Tuning a minibinder against a bacterial response regulator

A helical tyrosine, next to an isoleucine and close to an arginine and a lysine, marked the site on this target, a bacterial response regulator.

Target sequence: MKIKVLWVEDSARLELRKLTGPIYISGNYDMNLAEDATSAVRYLQSKVYDAVVLDMRLPPGIDDYWINIYRDRGEDKADARLGLELAGWMFNGRSANAPFSPPGWLTPYHVGVFTVENDNSVHSKLNELGIRVFQHKTAGLADTILIDIIKRIVEQGAGLVRAGKGESDGNPV

Starting 65-residue minibinder: SDDEEAKALNIEAYYLIKRMEEIEAKGEMSGGDRAEYEAIERRLEAIDRRLKVVNPGRLEAAVNQ

All structures and binding effects were computed, not measured. Each mutant was made from the baseline, the best design up to that point.

The first mutant combined N10H and A13Q in binder helix 1 with D48L in helix 2. Asn10 had hydrogen-bonded to target Thr20 and leaned on Tyr24, Ala13 had no steady partner, and Asp48 had paired with target Arg17. The mutant behaved as an improved binder in the prediction and became the baseline. His10 added packing against target Thr20, Gln13 bonded to the Arg17 backbone, and Leu48 met target Arg13. Together these probably outweighed the lost salt bridge.

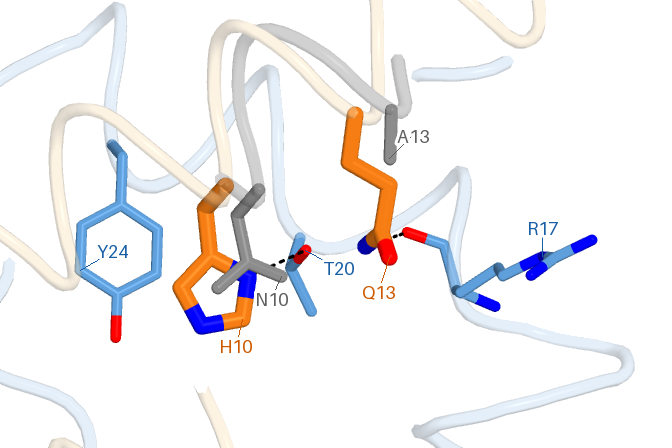
N10H and A13Q beside target Arg17, Thr20 and Tyr24, with old side chains gray, new ones orange and target residues blue. In every panel, a dashed line is a polar contact in that particular model; the text follows the consensus of the predictions, so the two can differ.

M20L in helix 1 and N64D in helix 2 replaced residues without steady target contacts. Predicted affinity was higher than the baseline's, and both swaps were kept. Neither new residue engaged the target. Binder Leu59 gained contacts with target Ser39, so the benefit may have been indirect.

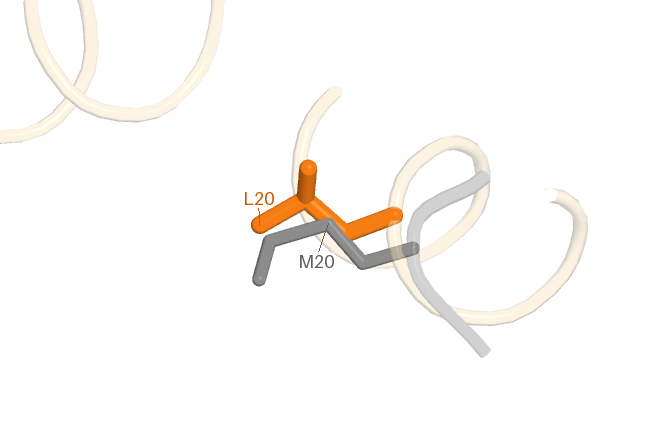
M20L, with no target residue near enough to draw.

Y14D came with V63A. Tyr14, in helix 1, had lain against target Lys18, Gly21, Pro22 and Ile25 and hydrogen-bonded to Asp143, while Val63 only grazed target Ile62. Introduced into the binder, the pair severely compromised predicted affinity. No reliable pose emerged. I suspect a short carboxylate could not replace the broad ring, especially beside a target aspartate.

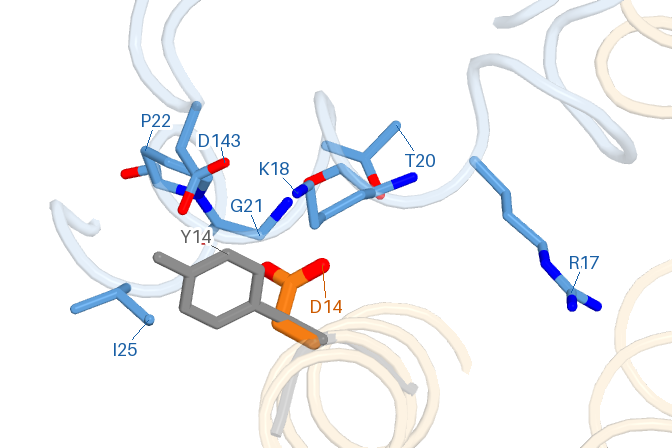
Y14D laid onto the earlier pose, near target Lys18, Gly21, Pro22, Ile25 and Asp143.

H10E, E21S and A61E changed the histidine on target Thr20 and Tyr24, the glutamate paired with target Lys18, and an alanine brushing target Arg42. The modelled affinity trailed the baseline's by far. The binder shifted, and although Glu10 still bonded to target Thr20, Ser21 lost the salt bridge and Glu61 approached target Asp36, where repulsion may have added to the cost.

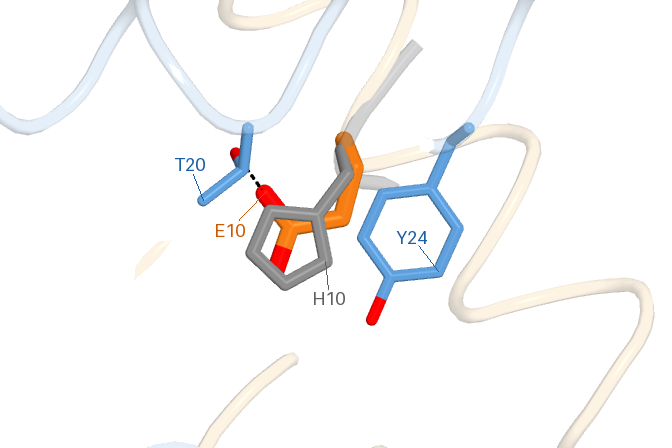
H10E beside target Thr20 and Tyr24.

I17M and K18A altered helix 1, where Ile17 had rested on target Arg17 and Lys18, and the binder's own Lys18 had paired with target Asp143. The model indicated impaired binding. Met17 kept the same partners, which made the salt bridge missing at Ala18 the likelier cause.

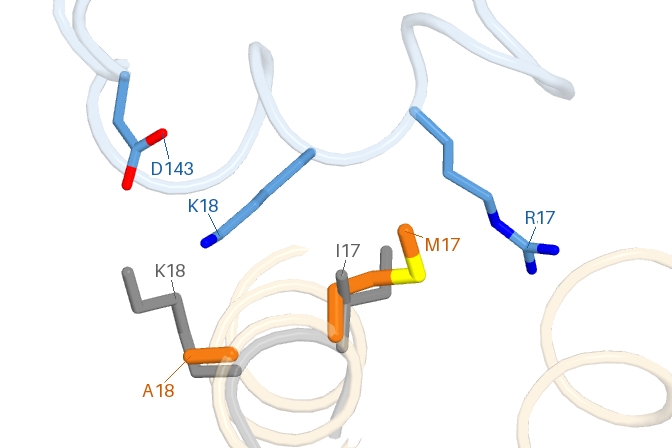
I17M and K18A near target Arg17, Lys18 and Asp143.

H10L and Q13M replaced the side chains hydrogen-bonded to target Thr20 and the Arg17 backbone. This mutant was predicted to be a much poorer binder. In a shifted pose, Leu10 touched only target Tyr24 and Met13 found no steady partner, suggesting that this stretch needed polar groups.

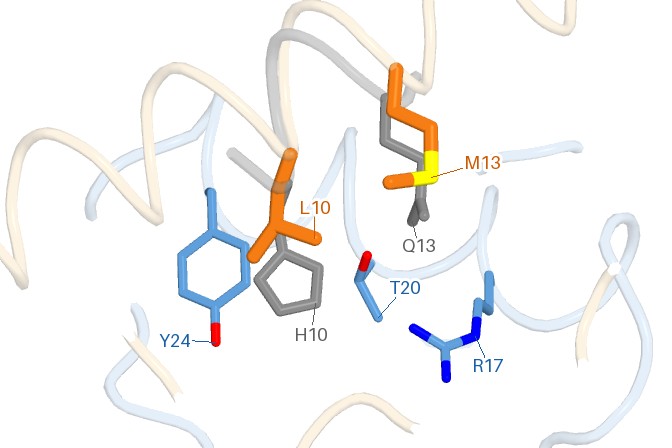
H10L and Q13M near target Arg17, Thr20 and Tyr24.

Y14G, P56A and L59E involved both helices. Tyr14 had covered the patch around target Gly21, the Pro56 backbone had bonded to target Tyr43, and Leu59 had lain against target Ser39, Arg42 and Tyr43. Computed affinity was lower than the baseline's. The binder moved, Ala56 disengaged and Gly14 scarcely reached the target. Glu59 gained a salt bridge to target Arg42, apparently too little compensation.

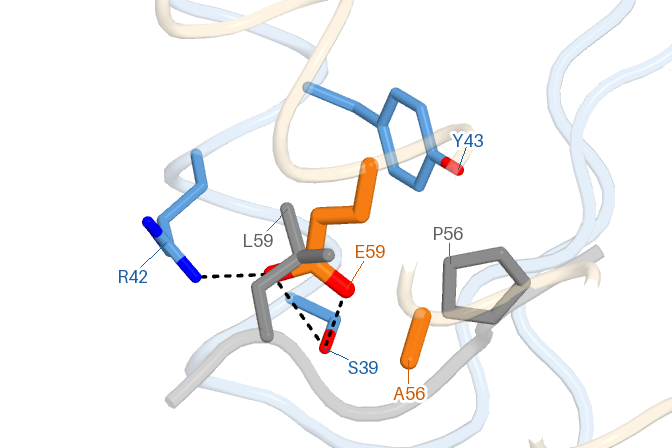
L59E and P56A near target Ser39, Arg42 and Tyr43, with the old binder laid onto the new pose.

Y15F removed the hydroxyl from a helix 1 ring resting on target Ile25. With this swap, predicted affinity was conserved, and the baseline kept its tyrosine. Phe15 made the same contact, so the hydroxyl seemed to contribute little.

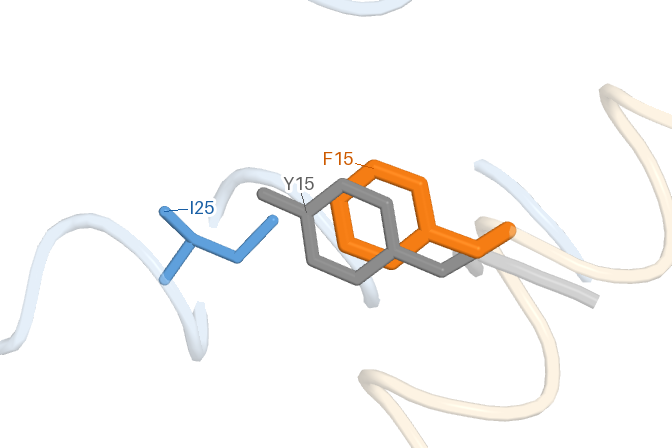
Y15F beside target Ile25.

K7H, I11L and L51V came together. In helix 1, Lys7 had touched target Tyr24, and Ile11 both Tyr24 and Ile25; Leu51 in helix 2 had skimmed target Arg13. The affinity expected from these swaps fell short of the baseline's. His7 bonded to the target Tyr24 backbone, but Leu11 lost that residue, binder Tyr15 left target Ile25, and Val51 had no steady contact. Isoleucine's branching may have fitted this hydrophobic patch better.

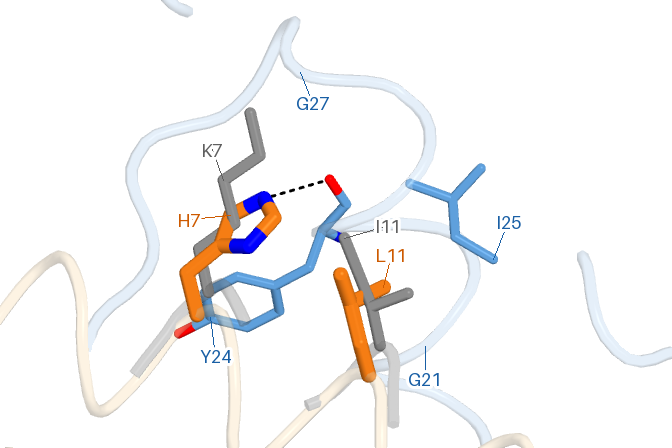
I11L and K7H near target Gly21, Tyr24, Ile25 and Gly27.

L44M and R58I lay in helix 2, where Leu44 had grazed target Arg17 and Arg58 had formed a salt bridge with target Glu35. The model returned weaker binding. Met44 settled against target Arg17, but Ile58 made only glancing contacts, so losing the charge pair plausibly outweighed the extra packing.

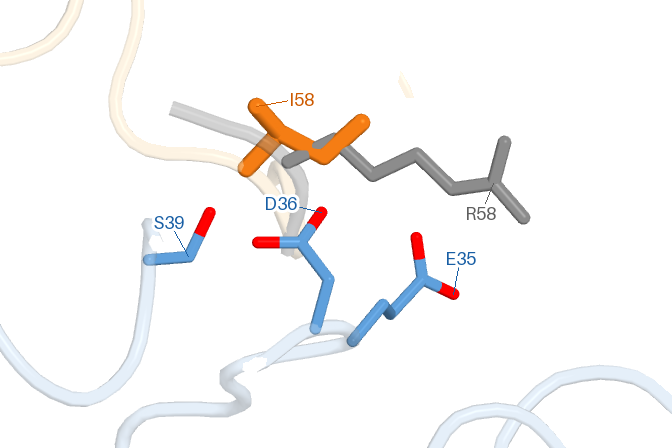
R58I near target Glu35, Asp36 and Ser39.

K7P, I17D and L48R replaced residues lying on target Tyr24, on Arg17 and Lys18, and on Arg13, respectively. The mutant behaved as a compromised binder in the model. Pro7 kept its contact and Asp17 paired with target Arg17, but Arg48 disengaged and binder Gln13 lost its bond to the target backbone. The new salt bridge seemingly could not repay the lost packing, and proline may have strained helix 1.

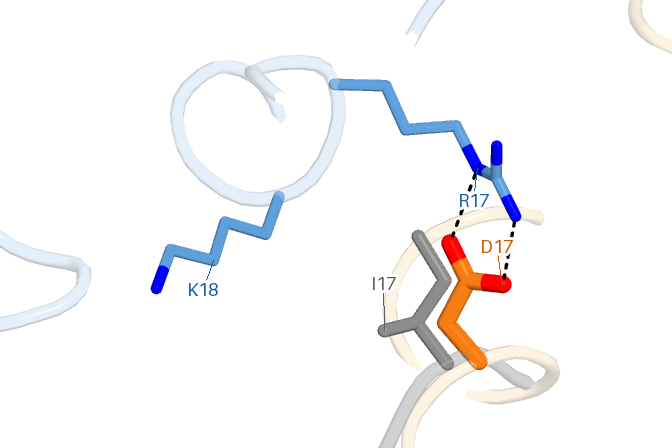
I17D beside target Arg17 and Lys18.

Y14R, P56E and R58F changed the ring over target Gly21 and Pro22, the proline bonded to target Tyr43, and the arginine paired with target Glu35. Predicted affinity was far below the baseline's. The binder could not be placed reliably, leaving no contacts to interpret. Every mutant lacking Tyr14 had fared worse, which implicated that ring, although none changed it alone.

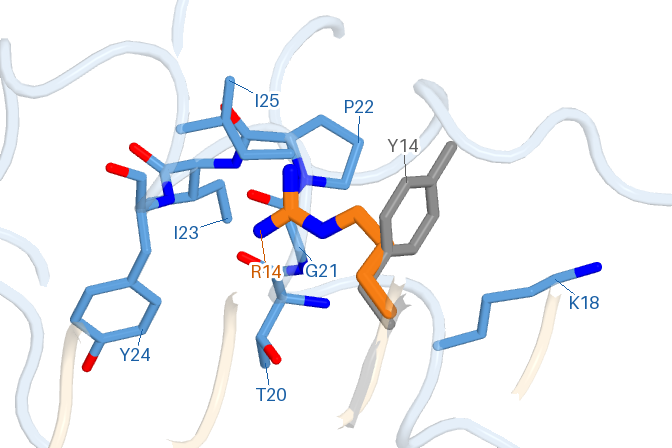
Y14R laid onto the earlier pose, near target Lys18, Gly21, Pro22, Tyr24 and Ile25.

G57R replaced a helix 2 glycine whose backbone had bonded to target Glu35 and Ser39. Introduced alone, it improved predicted affinity and was carried forward. Arg57 itself held no steady contact, but the pose shifted. Binder Gln13 gained another hydrogen bond to target Arg17, Ile17 reached target Leu14, and binder Lys18 pressed against target Asp143, while contacts with target Arg13 were lost. Giving up glycine's flexibility may have favored this new seating.

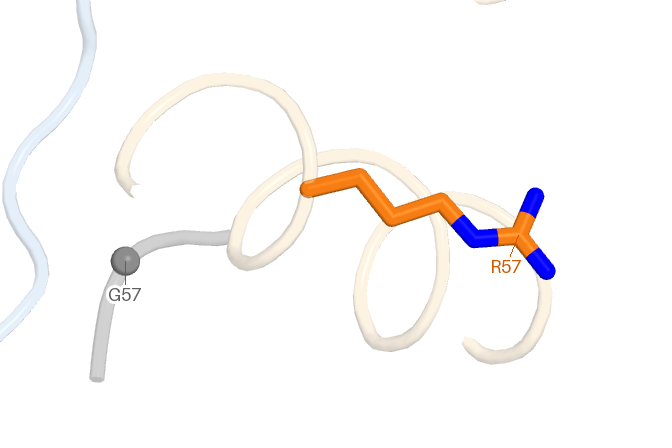
G57R with the old binder laid onto the new pose and no target residue near enough to draw.

A62M enlarged a helix 2 residue touching target Tyr43 and Lys47. Its computed affinity roughly equalled that of the new baseline, so alanine stayed. Met62 also reached target Ser46, but binder Arg58, Leu59 and Val63 lost contacts, perhaps cancelling the gain.

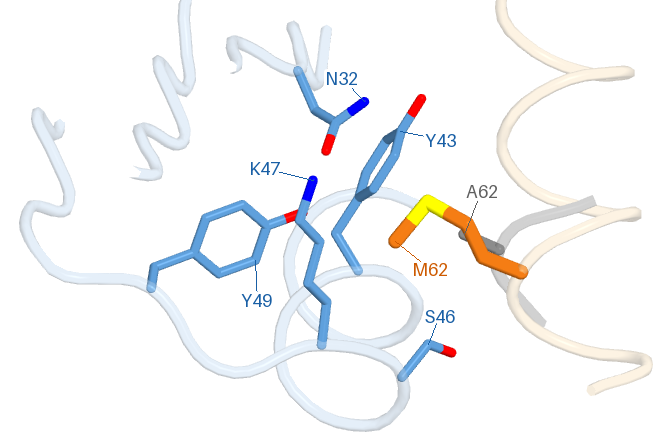
A62M near target Tyr43, Ser46 and Lys47.

E21Q neutralized a helix 1 glutamate that paired with target Lys18 but also sat near target Asp143. The model showed essentially unaltered binding, and the swap was not kept. Gln21 only brushed target Lys18, so the attraction and repulsion it removed may have been about balanced.

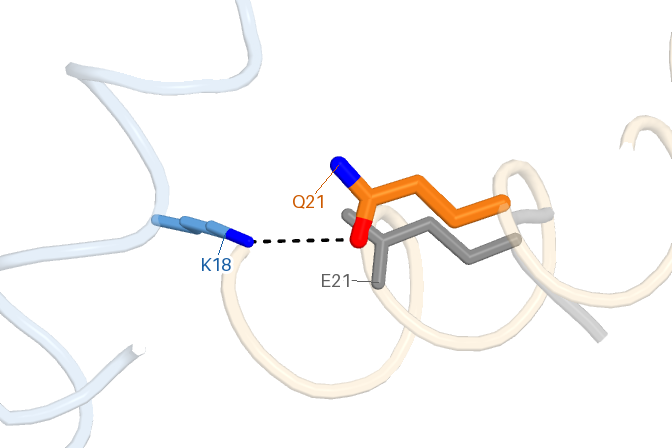
E21Q beside target Lys18.

A6S and I17T put hydroxyls into helix 1, where Ala6 had skimmed target Tyr24 and Ile17 had nestled against target Leu14, Arg17 and Lys18. The mutant was modelled as a weaker binder. Ser6 remained peripheral, Thr17 held only target Lys18, and binder Gln13 lost its bonds to target Arg17. Threonine was probably too small and polar for that position.

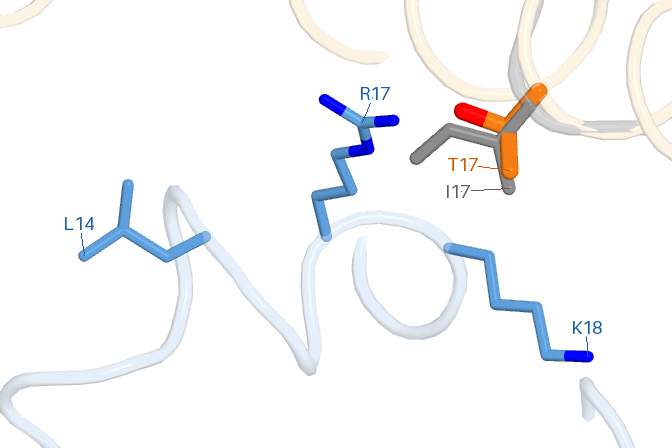
I17T near target Leu14, Arg17 and Lys18.

K18F and R58Y replaced the lysine paired with target Asp143 and the arginine that now hydrogen-bonded to target Tyr24 and the Met31 backbone. Against the baseline, predicted affinity was much lower. The pose moved, leaving Phe18 without a steady partner and Tyr58 against target Leu33. The rings apparently could not stand in for those long, charged hydrogen-bond donors.

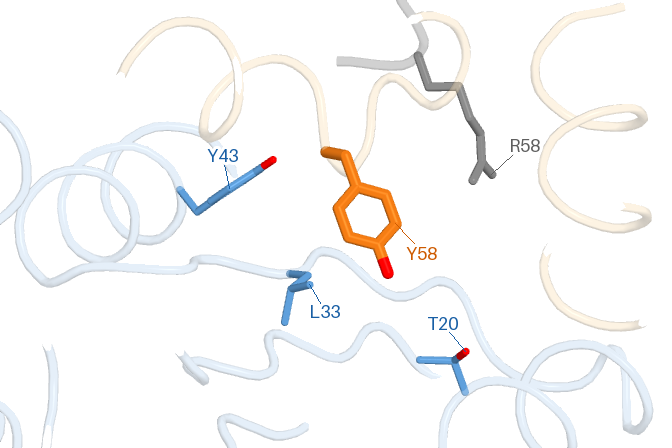
R58Y near target Thr20, Leu33 and Tyr43, with the old binder laid onto the new pose.

H10R was combined with L44F and I47L in helix 2. His10 had engaged target Thr20 and Tyr24, Leu44 had contacted target Leu14 and Arg17, and Ile47 had grazed that arginine. Together the swaps sharply reduced predicted affinity. Arg10 retained only target Tyr24, Phe44 only target Leu14, and Leu47 nothing steady. The hydrogen bonds lost at target Thr20 and Arg17 probably contributed.

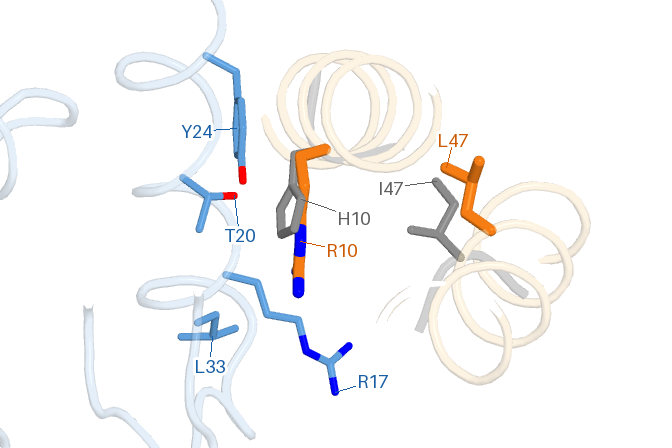
H10R and I47L near target Arg17, Thr20, Tyr24 and Leu33.

The best design carried N10H, A13Q, M20L, D48L, G57R and N64D. It was predicted to bind far better than the start, with a confidently modelled interface.

Final sequence: SDDEEAKALHIEQYYLIKRLEEIEAKGEMSGGDRAEYEAIERRLEAILRRLKVVNPRRLEAAVDQ

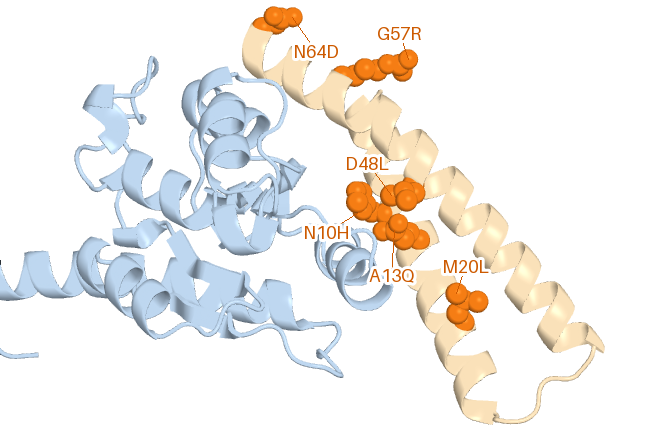
The final complex, with the target pale blue, the binder pale orange and side chains that differ from the start as orange spheres.

The predictions favored an interface carried by binder helix 1, with Tyr14 over target Gly21 and Pro22, Ile11 and an aromatic residue at 15 against target Ile25, and a sizeable hydrophobe at 17 beside target Leu14. Around these they favored polar partners: His10 for target Thr20, Gln13 for target Arg17, and Lys18 for target Asp143. In helix 2 they preferred arginine to glycine at 57 and retained Arg58 for polar contacts, with Leu59 against target Tyr43. Binder positions 21 and 62 tolerated the single swaps tried. Although the evidence came largely from combined swaps, the predictions argued against removing Tyr14, replacing His10, putting a small polar residue at 17, or trading the positive charges at 18 and 58 for hydrophobic side chains.